# A nanobody against a helix and loop of a putative nucleotidase

A glutamate projects from a helix of this putative nucleotidase from Actinomycetes, placing a negative charge one turn from a nonpolar phenylalanine and valine. That helix and the loop after it form the site for a nanobody (VHH). All structures and binding changes described here come from computed models of the interface, and none is measured.

Target sequence: MLSIMTERAMAVFDVDGVVADVRHRLRHIANRPRNWPAFFAAAGRDPLLAEGADLVREYARDHELVWLTGRPERLRAVTERWFVERGLPAGRLLMRGDDDRRPARDFKAGRLERLAAQGTIAVVVDDDPDVVRRLKRDGYPVRLADWVPHAASLRAAQERDGRT

Starting nanobody: QVQLQESGGGLVQPGGSLRLSCAASGFTLKDYVMSWVRQAPGEGREWVSAILPGSGITYYADSVKGRFTIARDNVKNTLYLLMDSLKSDDTAVYYCARGEYYDIENGVYGIWGQGTQVTVSS

Residues are numbered sequentially along each chain, not by an antibody scheme. The binder's CDR2 faces the target helix around that glutamate, E80, while CDR3 reaches from V84 to the target loop at G87–A90. Each mutant is compared with the parent sequence, meaning the best design so far.

## CDR2 against the helix

The first mutant carries L52K, a swap of the binder leucine that rests against target E80 and V84. The result is predicted to be a far looser binder than the parent sequence, and leucine stays. The mutant has no reliable docked arrangement. Although lysine might pair with E80, its charge probably suits the neighboring valine poorly.

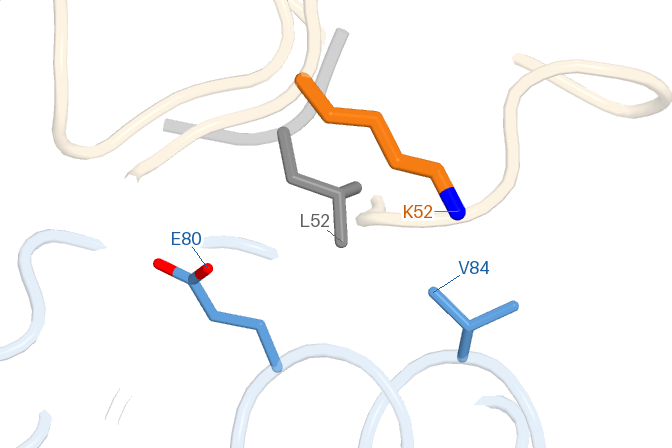
L52K, with the old side chain in gray, the new one in orange and target E80 and V84 in blue. The close-ups each come from a single predicted structure, whose polar contacts are dashed; some don't hold up in repeat predictions, and the text doesn't count them.

Binder S55 touches target A77 and hydrogen-bonds to E80 through both backbone and side chain. Here is what S55T does: it sharply lowers predicted affinity, so serine is kept. The model cannot place this mutant with confidence. Threonine retains the hydroxyl, which suggests that its extra methyl group crowds the turn or changes its shape.

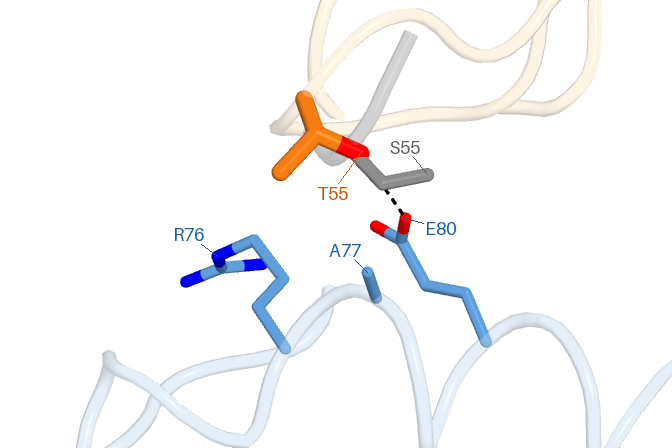
S55T beside target R76, A77 and E80.

## The rim of the interface

D103N replaces a CDR3 aspartate that only grazes target G87. The swap is predicted to be affinity-enhancing, and it enters the parent sequence. Asparagine also just brushes G87, while binder Y59 loses its contact with target V84. These contacts do not explain the gain, though a neutral side chain of similar size may be easier to hold beside the loop than a charged one.

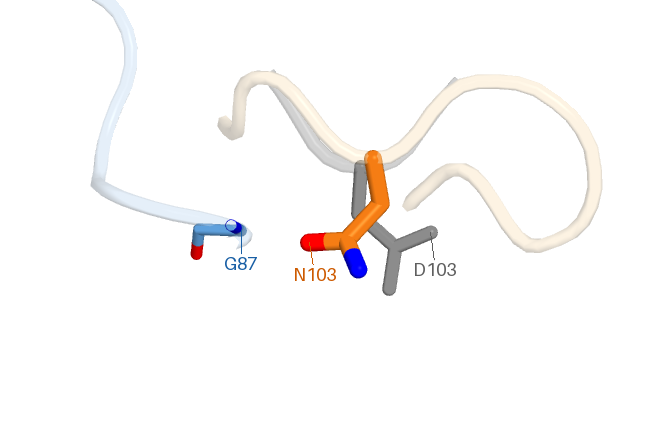
D103N beside target G87.

Consider L29F, at a CDR1 position with no lasting target contact. Relative to the parent sequence, predicted affinity is about the same, and leucine is retained. Phenylalanine does not engage the target either. Elsewhere, binder Y59 and N103 settle against target V84 and G87, respectively, without evident benefit.

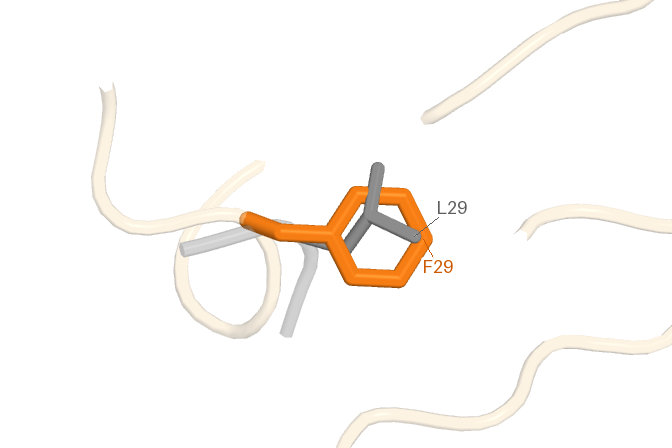
L29F, with no target residue near enough to be drawn.

## Side chains and turns in CDR3 and CDR2

Y102I replaces a binder tyrosine that lies against target E80, F83, V84, P89 and A90 and shares a main-chain hydrogen bond with L88. In this mutant, the modelled interaction is greatly weakened, and tyrosine stays. No dependable binding geometry emerges. A short, branched side chain probably cannot span helix and loop as a flat ring does.

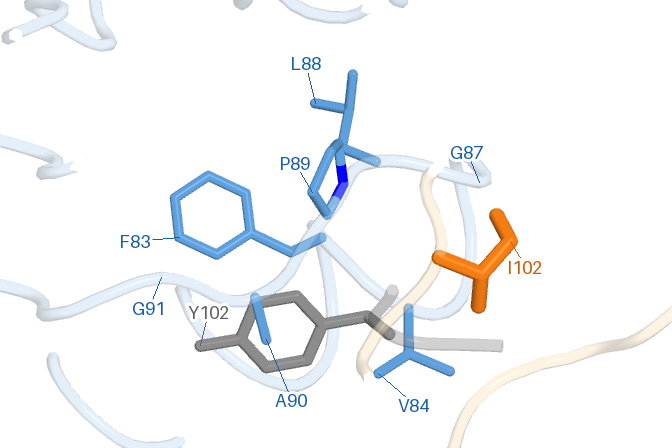
Y102I among target F83, V84 and the loop from G87 to G91.

G54R adds a long side chain to a CDR2 glycine whose backbone hydrogen-bonds to target E80. Introduced into the binder, it gives a lower predicted affinity and is set aside. Arginine leans on target R76, and the bond to E80 is gone. The turn may need glycine's backbone freedom to present that bond.

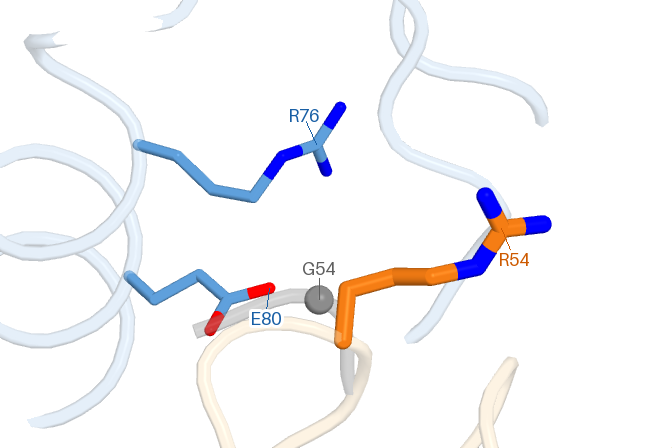
G54R beside target R76 and E80.

Y102R puts arginine in place of the binder ring lying between the target's helix and loop. The resulting nanobody is expected to bind far more loosely than the parent sequence, which is unchanged. Its position on the target is uncertain. Arginine has ample reach, but its flexible, charged side chain is probably a poor match for this largely nonpolar patch.

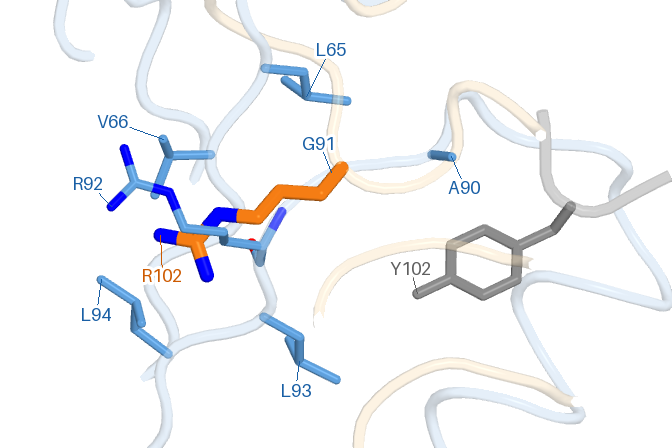
The Y102R mutant laid onto the earlier design's pose, with target L65, V66 and A90 through L94.

Binder G99, in CDR3, makes only glancing contact with target A90. Here is what G99N does: it greatly raises predicted affinity, and it joins D103N in the parent sequence. Asparagine still scarcely reaches A90, but binder N103 now rests on target G87. So small a contact change does not readily explain the gain; asparagine may help CDR3 hold a suitable shape.

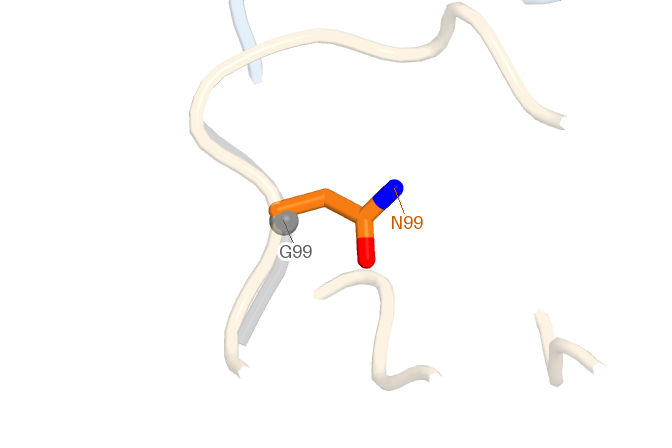
G99N, with no target residue close enough to appear.

L52F brings an aromatic ring to the binder position that sits against target E80 and V84. The prediction marks it as strongly affinity-reducing, so leucine remains. The model finds no convincing placement for the mutant. Taken with L52K, this suggests that the position needs leucine's size and shape as well as its nonpolar character.

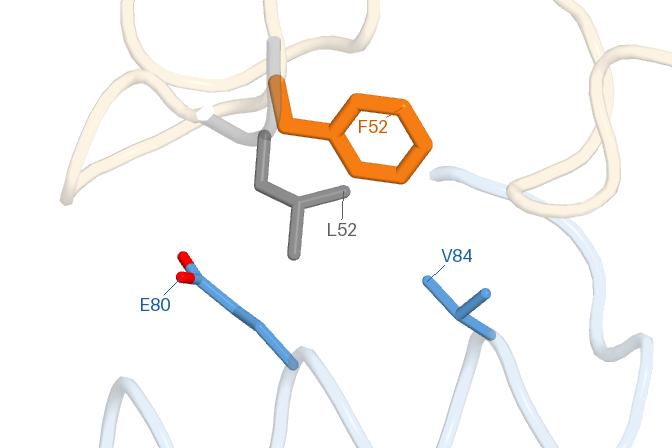
L52F beside target E80 and V84.

Consider Y102F, which removes the hydroxyl from the binder ring touching target E80, F83, V84, P89 and A90. Computed affinity is neither appreciably raised nor lowered, and the parent sequence keeps tyrosine. Phenylalanine preserves all these contacts, along with the main-chain bond to target L88. The ring therefore appears to do the work, with little help from the hydroxyl.

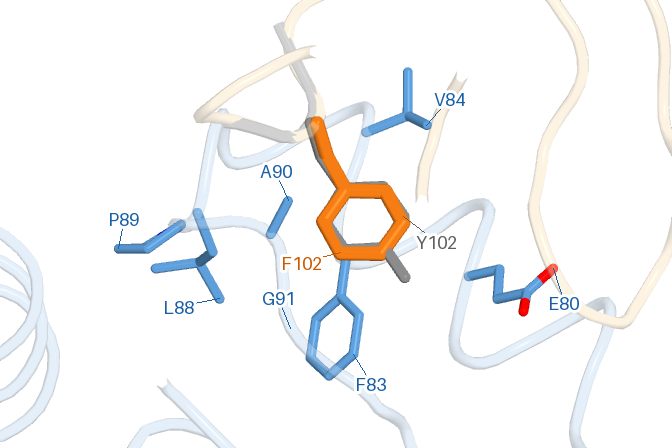
Y102F among target E80, F83, V84 and L88 through G91.

G54F places a bulky, uncharged side chain on the binder glycine that bonds to target E80. In this mutant, the predicted interaction is much weaker, and glycine is kept. Phenylalanine meets target R76, the backbone bond to E80 disappears, and binder I104 loses touch with target V84. Charge repulsion alone thus cannot account for the losses at this position.

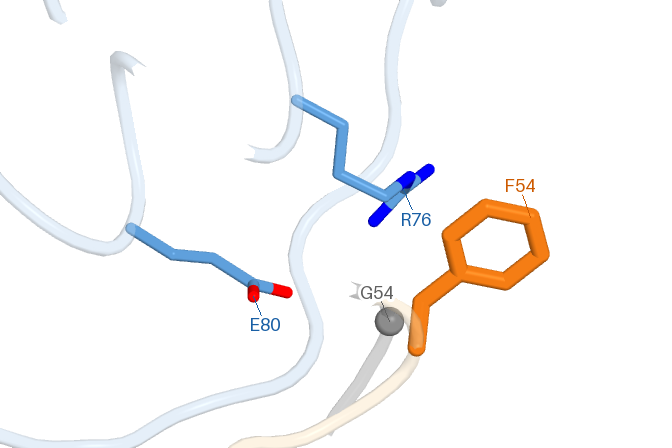
G54F beside target R76 and E80.

## Along the target loop and back to the helix

N103Y enlarges the binder asparagine that rests on target G87. Introduced into the parent sequence, it severely compromises predicted affinity and is not carried forward. Tyrosine still touches G87, so the contacts offer no explanation. Together with D103N, the result suggests a preference for a side chain that is both compact and neutral.

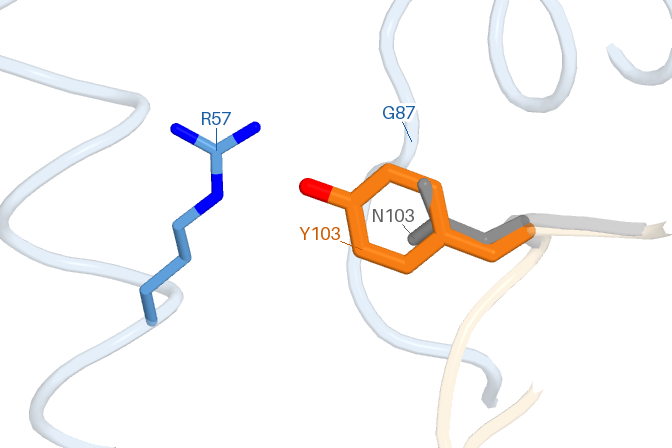
N103Y beside target R57 and G87.

Y102I is now evaluated in the parent sequence containing N99, where the binder tyrosine still bridges target E80, F83 and V84 to P89 and A90. The mutant is again predicted to be a far looser binder, and tyrosine stays. As before, it cannot be docked reliably. Whatever N99 contributes, it apparently cannot make up for the missing ring.

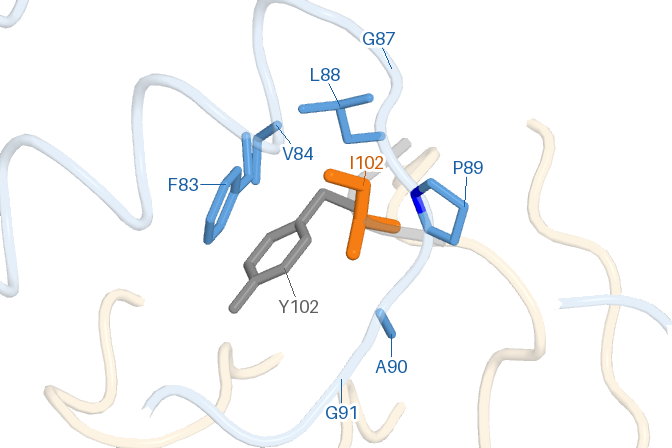
Y102I with target F83, V84 and loop residues G87 through G91.

The neighboring binder residue, Y101, lies across target L88 and P89. Swapping it in Y101L lowers predicted affinity steeply, so this tyrosine also remains. Leucine keeps the contact with P89 but gives up L88. The broader aromatic side chain probably covers this stretch of loop more fully.

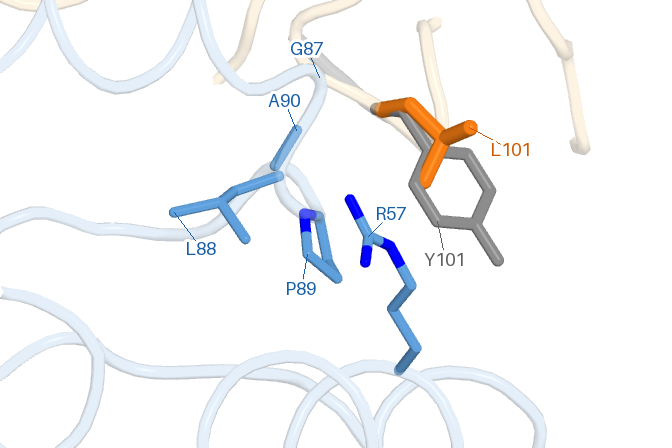
Y101L beside target R57 and G87 through A90.

G54N gives a small polar side chain to the CDR2 glycine that hydrogen-bonds to target E80. The swap is computed to be strongly affinity-reducing and is not kept. Asparagine contacts target R76, and both it and binder S55 lack the parent's backbone bonds to E80. Charged, aromatic and polar replacements all lose the bond from position 54, which points to a need for glycine's small size or flexibility.

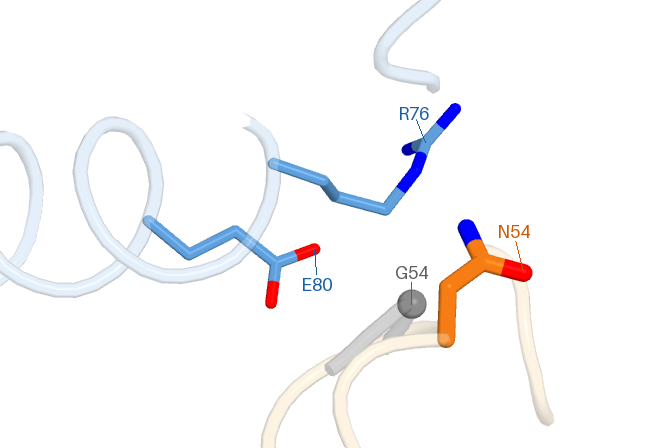
G54N beside target R76 and E80.

## The interface as a whole

The best design in the series carries G99N and D103N and is predicted to bind far more tightly than the starting nanobody. Its interface is modelled with confidence.

Final nanobody: QVQLQESGGGLVQPGGSLRLSCAASGFTLKDYVMSWVRQAPGEGREWVSAILPGSGITYYADSVKGRFTIARDNVKNTLYLLMDSLKSDDTAVYYCARNEYYNIENGVYGIWGQGTQVTVSS

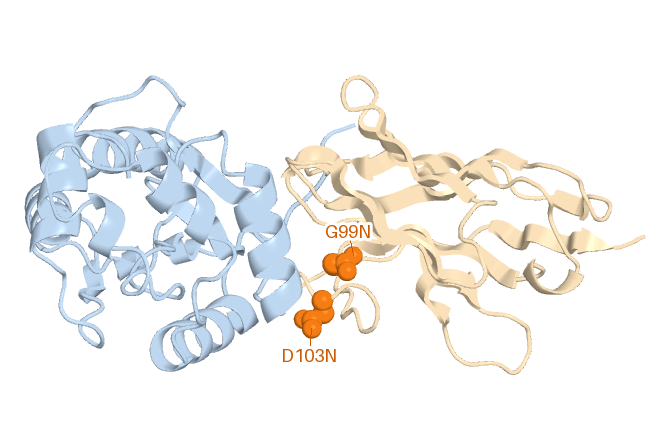
The final complex, with the target in pale blue, the binder in pale orange and the side chains changed by G99N and D103N as orange spheres.

Against the target helix, the predictions favor a closely fitted CDR2. Binder L52 supplies a medium-sized aliphatic side chain beside target E80 and V84, while G54 and S55 offer hydrogen bonds to E80. Lysine or phenylalanine at 52, an added side chain at 54 and even threonine at 55 are disfavored. Binder P53 and I57 also touch the helix, and in CDR1, D31 meets target R92 and Y32 hydrogen-bonds to target E64, though no mutant tests these residues.

Along the target loop, the predictions favor aromatic residues in CDR3: tyrosine at 101 over target L88 and P89, and tyrosine or phenylalanine at 102 between loop and helix. Main-chain hydrogen bonds link binder E100 to target A90 and binder Y102 to target L88. On either side, asparagine is preferred to glycine at binder position 99, and to aspartate or tyrosine at 103. The swaps to avoid here are those that trade the rings for aliphatic or charged side chains, or put a bulky ring beside target G87.